# Shaping a nanobody against a DUF2087 protein

The target is a DUF2087 domain-containing protein from Actinomycetes, and the sequence here may be just one domain of it.

Target sequence: MTRQALAGALADEGRRRVFAAVVLGAADPAEVAERAGLPPREVVTALRRLTDVGLLTDADGAYAVDEPRLRDLARTPRPTRPAEAPAETVLRTFVRDGVLVGLPAQRGRRRIVLEHIARRSFAPDTAYPERAVNDALRPWCASGGSDHVTLRRYLVDELLLTRDRGVYRRP

Starting nanobody (VHH): QVQLQESGGGLVQPGGSLRLSCAASGTLENILMIGWYRQAPGKERELVASIWRSGRTSYAESVEGRFTISRDNVKNTLYLQMNSLKPEDTAMYYCRDNGSPSWGQGTQVTVSS

Predicted starting complex, target first:
């Protein structure tokens, strides 16, 4: 279990609620569903994911926090991570001369690129009709690796642009 | 950090012309995109025209065919040529590099009989 895998497992609100319920003493999926306020199917999926990453133990359907494993992880020195690139390295990899080479598949790296695009393309306190948003995004897509509609959707999904009745703003 | 200063606004009759200027304190050619924006009283600020380092331009539908954005890299100046001005074009006009932390003072354009 890496620190990144741990953070990823708890990035989802539902999985955080499930983990908290187990921390507070819920042991079986029915108790977890009641405490977390979540549908049973979502709870079963969350418990499996949390067990797979090593946050929980599963003893024949009785779940508990794997406290010894967490303590061991907390004492383990963080290895040098050659795969974790600084933001500047991500931008150099995926942006060349104001054009996207492609969008990163990993959400964290993709968000770095999307934030860069939003800041460089859109002014604060300014209303943009959709045509203006598309015009601003098309140059980023000139290499053909991505399209501006997909890029716009990602920007809205990441809350880097907001949309209300066809008008966009950079929050 | 490049600073931009707007000028060239004024009072003009409908159908008239003005040319706005945006003087840069640094090398304009290094800026990926610069835009002209405007804000009329009681309205939200809007993009009027933009120019990219590549030379590509874009215009708001309301000004297309009447306004022309251009860049002079020798003079380090961005221009907005505004022709066939209408009362609806009355606004405070701003130029902006989106890397800037703030808006400039702007230059007022008033189109009135």
């Amino acid at each position: 279990m890496t620190r990144q895998a741990l953070a990823g497992a708890l990035a989802d609100e539902g999985r955080r609620r499930v983990f908290a319920a187990v921390v507070l003493g819920a042991a079986d999926p029915a108790e977890v569903a009641e405490r977390a306020g979540l549908p049973p199917r979502e709870v079963v999926t969350a418990l499996r994911r949390l067990t797979d990453v090593g946050l929980l133990t599963d003893a024949d359907g009785a779940y508990a926090v794997d406290e010894p494993r967490l303590r061991d992880l907390a004492r383990t020195p963080r290895p040098t991570r050659p795969a974790e690139a600084p933001a500047e390295t991500v931008l150099r990899t995926f942006v060349r001369d104001g054009v996207l080479v492609g969008l990163p598949a990993q959400r964290g790296r993709r968000r770095i690129v999307l934030e860069h695009i939003a800041r460089r393309s859109f002014a604060p306190d300014t209303a943009y009709p959709e045509r203006a948003v598309n015009d601003a995004l098309r140059p980023w897509c000139a290499s053909g690796g991505s399209d501006h509609v997909t890029l716009r959707r990602y920007l809205v999904d990441e809350l880097l642009l907001t949309r209300d009745r066809g008008v966009y703003r950079r929050p | 950090q490049v600073q931009l200063q707007e000028s060239g606004g004024g009072l003009v009759q409908p159908g008239g012309s003005l040319r706005l200027s945006c003087a840069a304190s640094g090398t304009l050619e290094n800026i990926l995109m610069i835009g002209w924006y405007r804000q009329a009283p009681g309205k939200e600020r809007e993009l009027v025209a933009s120019i990219w380092r590549s030379g590509r331009t874009s215009y708001a539908e309301s000004v297309e065919g009447r306004f022309t954005i251009s860049r002079d890299n020798v003079k380090n100046t961005l221009y907005l040529q505004m022709n066939s001005l209408k009362p609806e074009d009355t606004a405070m006009y701003y130029c902006r590099d989106n890397g800037s932390p703030s808006w400039g003072q702007g230059t007022q354009v008033t189109v009135s009989s």

The site spans the target's helices and loop from Arg119 to Trp140, along with Gly98, Arg169 and Arg170. It mixes charged side chains with proline and aromatic rings. Numbering runs sequentially along each chain, without an antibody scheme.

All structures and binding effects here are computed predictions, not experimental findings. Each mutant is made from, and compared with, the best design so far, called the reference.

## Leu32→Phe

Q: The binder's Leu32, in CDR1, rests against target Gly98, Arg120 and Trp140. Does Leu32→Phe strengthen its hold?

A: Yes, predicted binding strengthens, and this mutant becomes the reference. Phe32 meets the same partners, and its larger, flat ring probably covers them better, even though binder Arg53 now lies near the like-charged target Arg120.

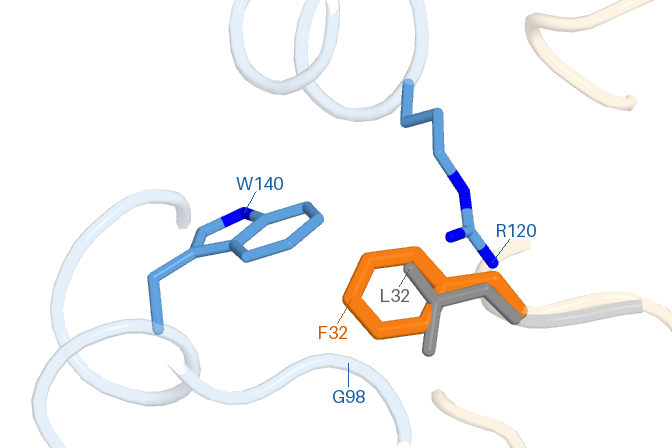
Leu32→Phe, with the old side chain gray, the new one orange, and target Gly98, Arg120 and Trp140 blue. Throughout, dashed lines are the polar contacts of just the one model drawn; the discussion ignores those that don't recur across predictions.

## Phe32→Asn/Trp52→Phe/Arg56→Lys

Q: Phe32 covers the target's Gly98 patch, while CDR2's Trp52 and Arg56 contact target Asp135 and Pro139. What happens to affinity with Phe32→Asn/Trp52→Phe/Arg56→Lys?

A: Predicted affinity falls sharply. Phe52 keeps its neighbors, but Asn32 only grazes the patch, and Lys56 gives up a hydrogen bond and sits near target Arg138. Lost packing and charge repulsion may both contribute.

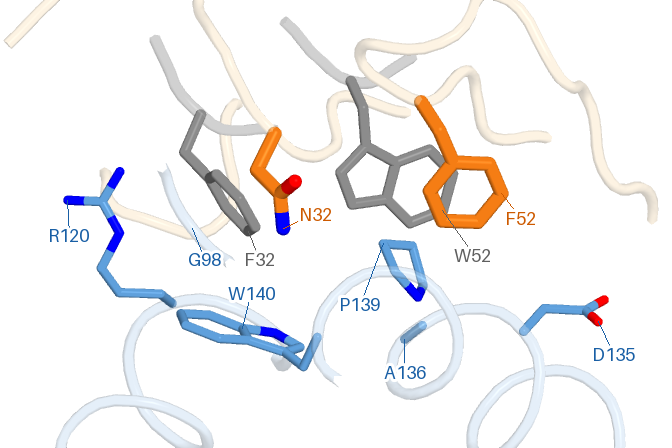
Trp52→Phe and Phe32→Asn, with target residues including Gly98, Asp135, Pro139 and Trp140.

## Phe32→Leu/Arg56→Pro/Asn98→Lys

Q: CDR3's Asn98 hydrogen-bonds to the target backbone at Arg120 and Ser121, Arg56 does so at Asp135, and Phe32 covers its patch. Does Phe32→Leu/Arg56→Pro/Asn98→Lys make the nanobody bind better?

A: No, it is predicted to bind far worse. No reliable bound arrangement emerges, so contacts cannot explain why, though lysine may be unwelcome beside the target's arginines.

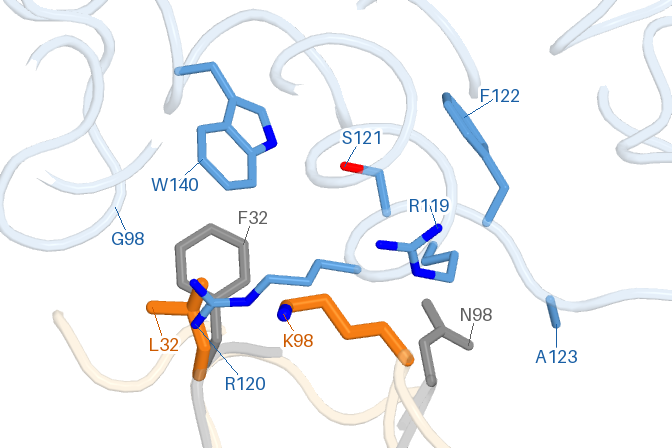
Asn98→Lys and Phe32→Leu laid onto the reference pose, near target Gly98, Arg120, Ser121 and Trp140.

## Phe32→Met/Trp52→Phe/Tyr59→Leu/Asn98→Ser

Q: Binder Phe32 and Asn98 share target Arg120, Trp52 meets target Pro139, and CDR2's Tyr59 skims target Arg131. Does Phe32→Met/Trp52→Phe/Tyr59→Leu/Asn98→Ser tighten the hold?

A: No, modelled binding gets much weaker. Met32 reaches only target Gly98, and Ser98 lacks the hydrogen bond to target Ser121. Thinner contact here is a plausible cause, but no change is isolated.

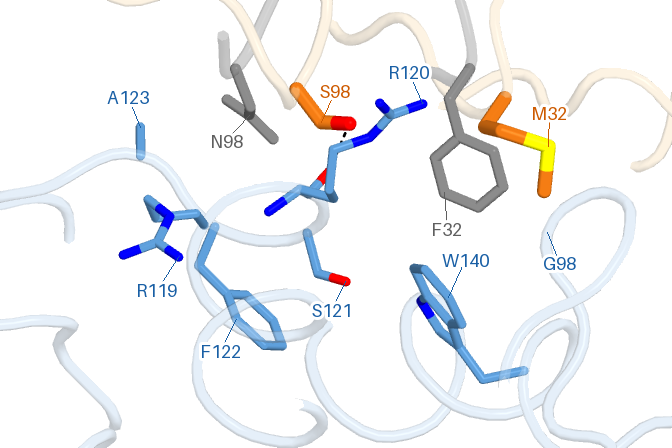
Asn98→Ser and Phe32→Met beside target Gly98, Arg120, Ser121 and Trp140.

## Arg53→Lys/Arg56→Lys/Ser58→Phe/Arg96→Met

Q: In CDR2, Arg53 lies near target Arg120, while Arg56 and Ser58 hydrogen-bond to target Asp135. CDR3's Arg96 touches target Pro124. How does affinity respond to Arg53→Lys/Arg56→Lys/Ser58→Phe/Arg96→Met?

A: Computed affinity drops steeply, and the binder's placement becomes uncertain. One possibility is that bulky Phe58, with no hydroxyl to offer, suits the aspartate poorly.

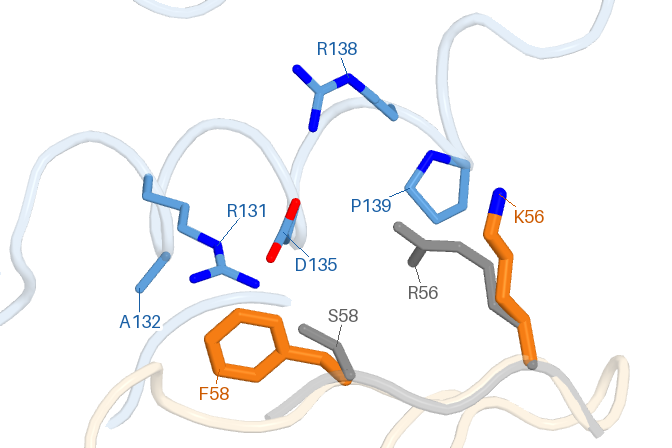
Ser58→Phe and Arg56→Lys laid onto the reference pose, near target Arg131, Asp135, Arg138 and Pro139.

## Phe32→Asn

Q: The binder's Phe32 lies against target Gly98, Arg120 and Trp140. Does Phe32→Asn alone improve binding?

A: No, predicted binding is far worse, with no dependable placement. This single change is enough to unsettle the complex, suggesting that a small polar amide cannot replace the ring's broad packing surface.

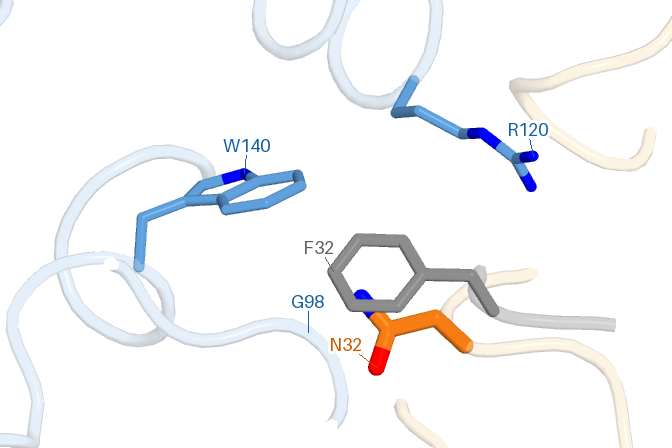
Phe32→Asn beside target Gly98, Arg120 and Trp140.

## Asn98→Asp

Q: Binder Asn98 hydrogen-bonds to the backbone of target Arg120 and Ser121. Does Asn98→Asp strengthen the grip?

A: No, predicted binding stays roughly where it was, and the reference keeps Asn98. Aspartate loses those hydrogen bonds but forms a salt bridge with target Arg120, apparently an even trade.

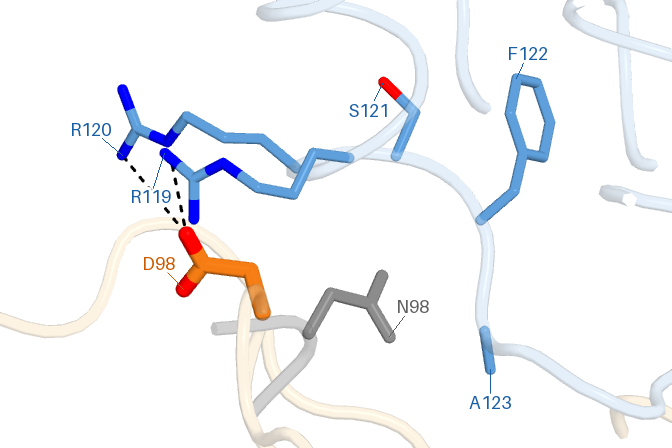
Asn98→Asp beside target Arg119 through Ala123.

## Arg56→Gln/Ser58→Asn/Asn98→Pro

Q: Binder Arg56 and Ser58 hydrogen-bond to target Asp135, and Asn98 to target Arg120 and Ser121. What does Arg56→Gln/Ser58→Asn/Asn98→Pro do to affinity?

A: Predicted affinity rises, and all three changes enter the reference. Pro98 nestles against target Arg120, Ser121 and Phe122, and its backbone bonds to target Arg170. Binder Gly99 gains a backbone hydrogen bond with target Arg119, and binder Met33 meets target Ser121. Since Gln56 and Asn58 lose hydrogen bonds, a better-seated CDR3 is the likelier explanation, though proline is not tested alone.

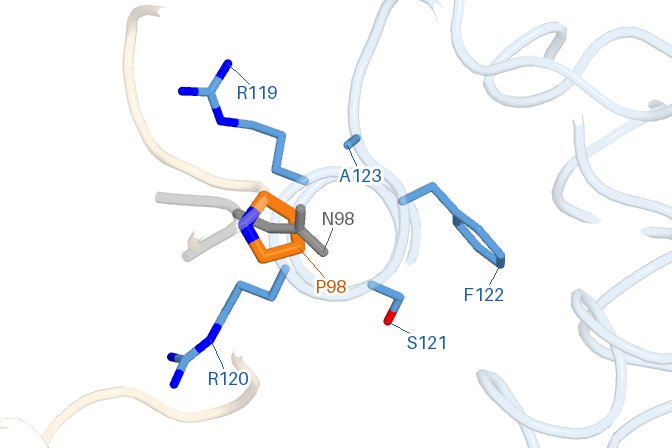
Asn98→Pro beside target Arg119 through Ala123.

## Phe32→Ala/Arg53→Lys/Gln56→Thr/Pro98→Gly

Q: Binder Phe32 and Pro98 both press against target Arg120. Arg53 brushes target Asp97 and Gly98, and Gln56 grazes target Pro139. Does Phe32→Ala/Arg53→Lys/Gln56→Thr/Pro98→Gly help binding?

A: No, computed binding is far worse, and the bound geometry is unresolved. Removing both rings probably sacrifices packing, while glycine may loosen CDR3.

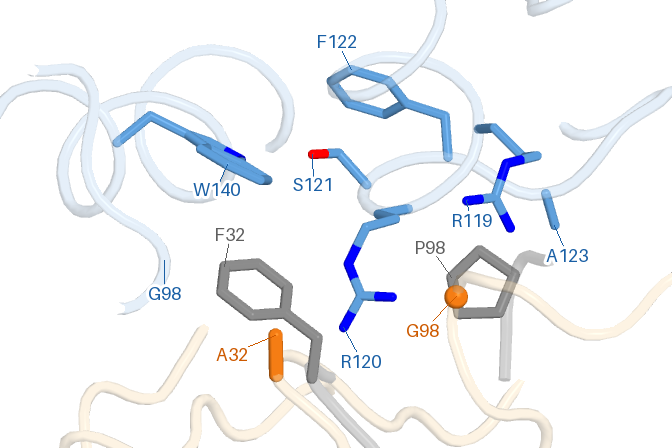
Pro98→Gly and Phe32→Ala beside target Gly98, Arg120, Phe122 and Trp140.

## Asn58→Asp/Arg96→Tyr/Pro98→Asp

Q: Binder Asn58 touches target Asp135, Arg96 meets target Pro124, and Pro98 lines target Arg120 through Phe122. Does Asn58→Asp/Arg96→Tyr/Pro98→Asp strengthen the hold?

A: No, binding is expected to be much weaker. Without a trustworthy structure the reason is speculative, but Asp58 could repel target Asp135, and CDR3 loses proline's rigidity.

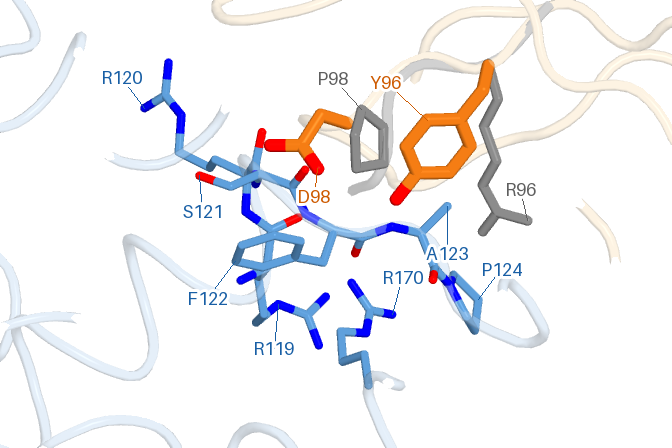
Pro98→Asp and Arg96→Tyr laid onto the reference pose, near target Arg119 through Pro124 and Arg170.

## Tyr59→Phe

Q: Binder Tyr59 makes only glancing contact with target Arg131 and Asp135. What happens to affinity with Tyr59→Phe?

A: Predicted affinity holds steady, and Tyr59 stays. Phe59 still skims target Arg131, so the missing hydroxyl seems to matter little at this edge of the interface.

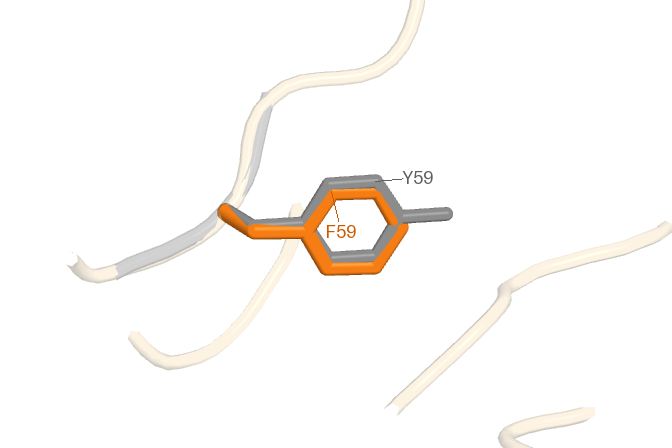
Tyr59→Phe, with no target residue close enough to draw.

## Met33→Asn/Gln56→Tyr/Arg96→Leu/Gly99→Ala

Q: CDR1's Met33 touches target Ser121, Gln56 grazes target Pro139, Arg96 meets target Pro124, and Gly99 bonds to target Arg119. Does Met33→Asn/Gln56→Tyr/Arg96→Leu/Gly99→Ala make the nanobody bind better?

A: Yes, predicted binding goes up, making this the reference. Asn33 hydrogen-bonds to the target backbone at Arg120, and Tyr56 does so at Asp135 while resting on target Pro139. Leu96 meets target Ala123, Ala99 keeps the backbone bond, and binder Pro101 reaches target Pro124. The added hydrogen bonds and nonpolar packing may share the credit.

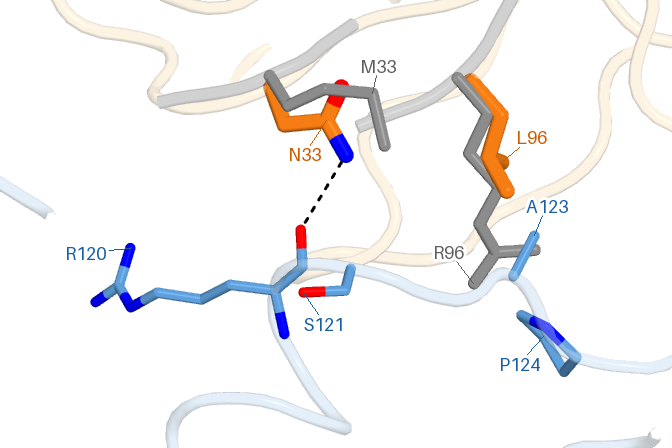
Arg96→Leu and Met33→Asn beside target Arg120, Ser121, Ala123 and Pro124.

## Asn33→Met/Tyr56→His/Pro98→Asn/Ala99→Gly

Q: Binder Asn33, Tyr56, Pro98 and Ala99 hydrogen-bond to target Arg120, Asp135, Arg170 and Arg119, respectively. Does Asn33→Met/Tyr56→His/Pro98→Asn/Ala99→Gly tighten the grip?

A: No, modelled binding weakens greatly. Those bonds all disappear. New ones, from Asn98 to target Ser121 and from Asn58 to target Asp135, apparently cannot compensate.

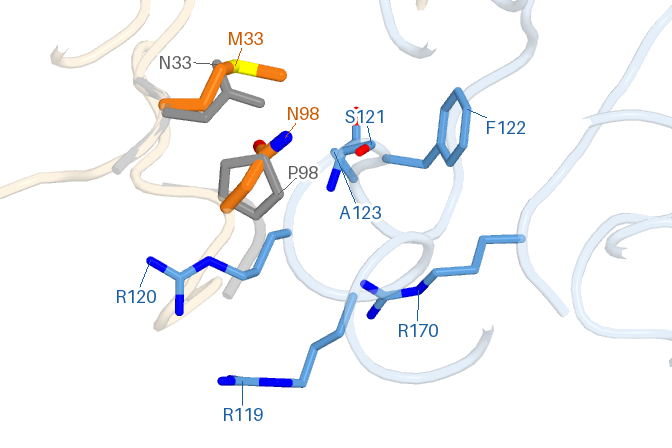
Pro98→Asn and Asn33→Met beside target Arg119 through Ala123 and Arg170.

## Pro101→Ser

Q: CDR3's Pro101 leans on target Pro124. How does affinity respond to Pro101→Ser?

A: Computed affinity is about level, so Pro101 remains. Ser101 keeps that contact and hydrogen-bonds to target Arg170, while binder Trp103 also meets target Pro124. Greater loop flexibility might offset these gains.

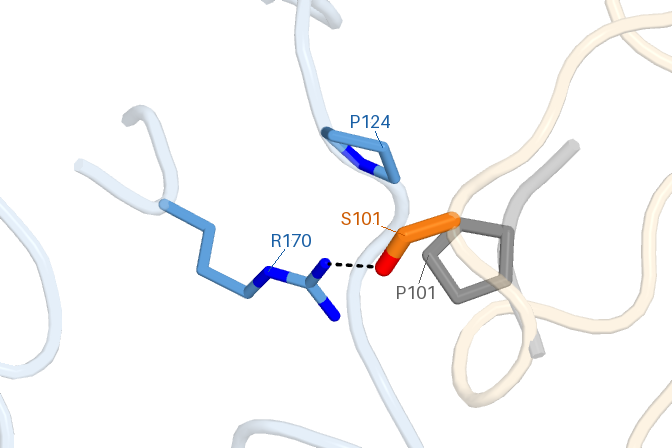
Pro101→Ser beside target Pro124 and Arg170.

## Phe32→Tyr/Tyr56→Phe/Pro98→Leu

Q: Binder Phe32 covers its patch, Tyr56 bonds to target Asp135, and Pro98 contacts target Ser121, Phe122 and Arg170. Does Phe32→Tyr/Tyr56→Phe/Pro98→Leu improve binding?

A: No, predicted binding is far worse. Tyr32 keeps its packing and adds a hydrogen bond to target Gly98, but the bonds from binder positions 33, 56, 98 and 99 vanish. Phe56 lacks the necessary hydroxyl, and leucine may not hold CDR3 in shape.

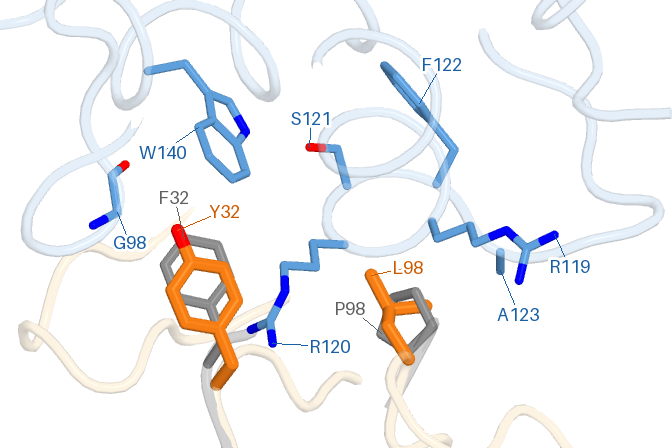
Pro98→Leu and Phe32→Tyr beside target Gly98, Ser121, Phe122 and Trp140.

## Phe32→Glu/Tyr56→His/Asn58→Ser/Pro98→Asn

Q: Binder Phe32 spans its patch, Tyr56 and Asn58 meet target Asp135, and Pro98 lines target Ser121 and Phe122. Does Phe32→Glu/Tyr56→His/Asn58→Ser/Pro98→Asn strengthen the hold?

A: No, predicted binding gets weaker. Glu32 touches only target Arg120, and Ala99 loses its backbone bond, both plausible costs. Hydrogen bonds from His56 to target Asp135 and from Asn98 to target Arg120 may soften the loss.

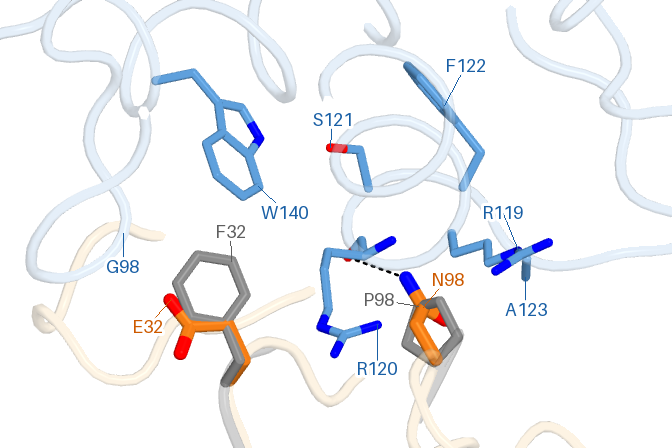
Pro98→Asn and Phe32→Glu beside target Gly98, Arg119, Arg120 and Trp140.

## Leu96→Phe

Q: Binder Leu96 sits against target Ala123. What does Leu96→Phe do to affinity?

A: Modelled affinity holds steady, and Leu96 stays. Binder Phe96 and Trp103 gain contact with target Pro124 as Pro101 loses it, so the packing seems merely redistributed.

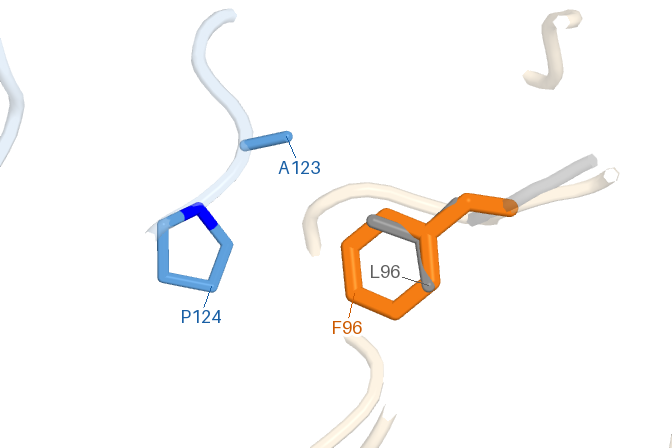
Leu96→Phe beside target Ala123 and Pro124.

## Leu28→Ile/Glu29→Ser/Asn30→Asp/Thr57→Ile

Q: CDR1's Leu28, Glu29 and Asn30 and CDR2's Thr57 have no lasting contact with the target. Does Leu28→Ile/Glu29→Ser/Asn30→Asp/Thr57→Ile help binding?

A: No, predicted binding stays about the same, and the reference stands. The replacements do not engage the target either, which probably explains the indifference.

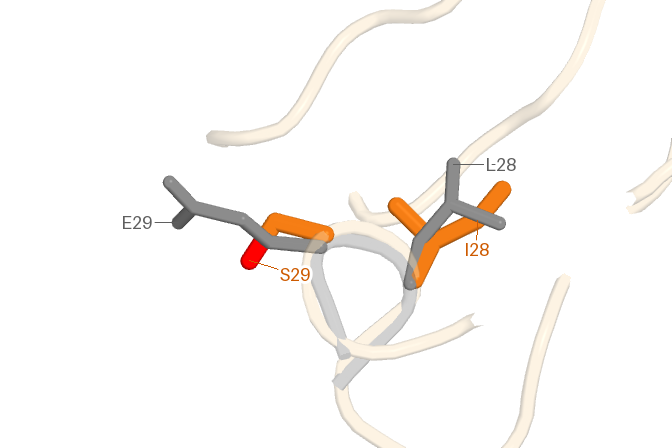
Leu28→Ile and Glu29→Ser, with no target residue near enough to draw.

## The best design

The best design is the reference established by Met33→Asn/Gln56→Tyr/Arg96→Leu/Gly99→Ala. Relative to the start, it carries Leu32→Phe/Met33→Asn/Arg56→Tyr/Ser58→Asn/Arg96→Leu/Asn98→Pro/Gly99→Ala and is predicted to bind far better, with a confidently modelled interface.

Final sequence: QVQLQESGGGLVQPGGSLRLSCAASGTLENIFNIGWYRQAPGKERELVASIWRSGYTNYAESVEGRFTISRDNVKNTLYLQMNSLKPEDTAMYYCLDPASPSWGQGTQVTVSS

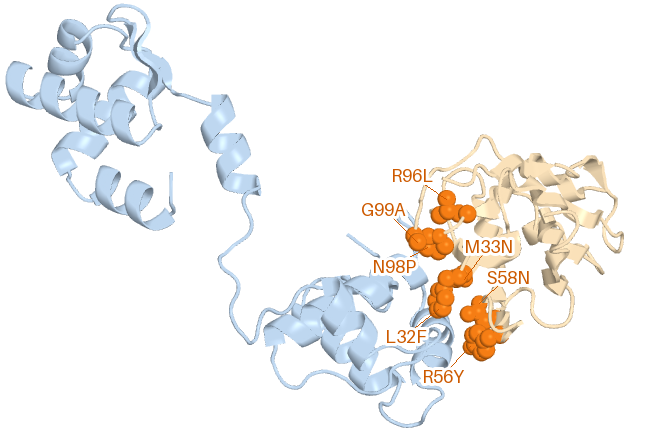
The final complex, with the target pale blue, the binder pale orange, and side chains that differ from the start as orange spheres.

## What this target wants

The predictions most clearly favor phenylalanine at binder position 32, against target Gly98, Arg120 and Trp140. In single changes, it beats both leucine and asparagine.

They also favor hydrogen bonds to the target's backbone: Asn33 to Arg120, Tyr56 to Asp135, and Ala99's backbone to Arg119. Binder Pro98 appears to seat CDR3 against target Ser121 and Phe122, while Asn58 offers a small neutral partner for target Asp135. These residues arrive in groups, so their individual worth is inferred.

The unchanged framework supplies further contacts. Binder Tyr37, Leu47 and Trp103 rest on the target loop from Ala123 to Tyr128, and binder Glu44 and Glu61 pair with target Arg169 and Arg131. There is latitude at binder positions 96 (leucine or phenylalanine), 101 (proline or serine) and 59 (tyrosine or phenylalanine).

The predictions disfavor a small polar side chain at binder position 32 and combinations that remove Pro98. More tentatively, they argue against bulk or negative charge at 58, beside target Asp135, and against gaining a new contact at the expense of the existing backbone hydrogen bonds.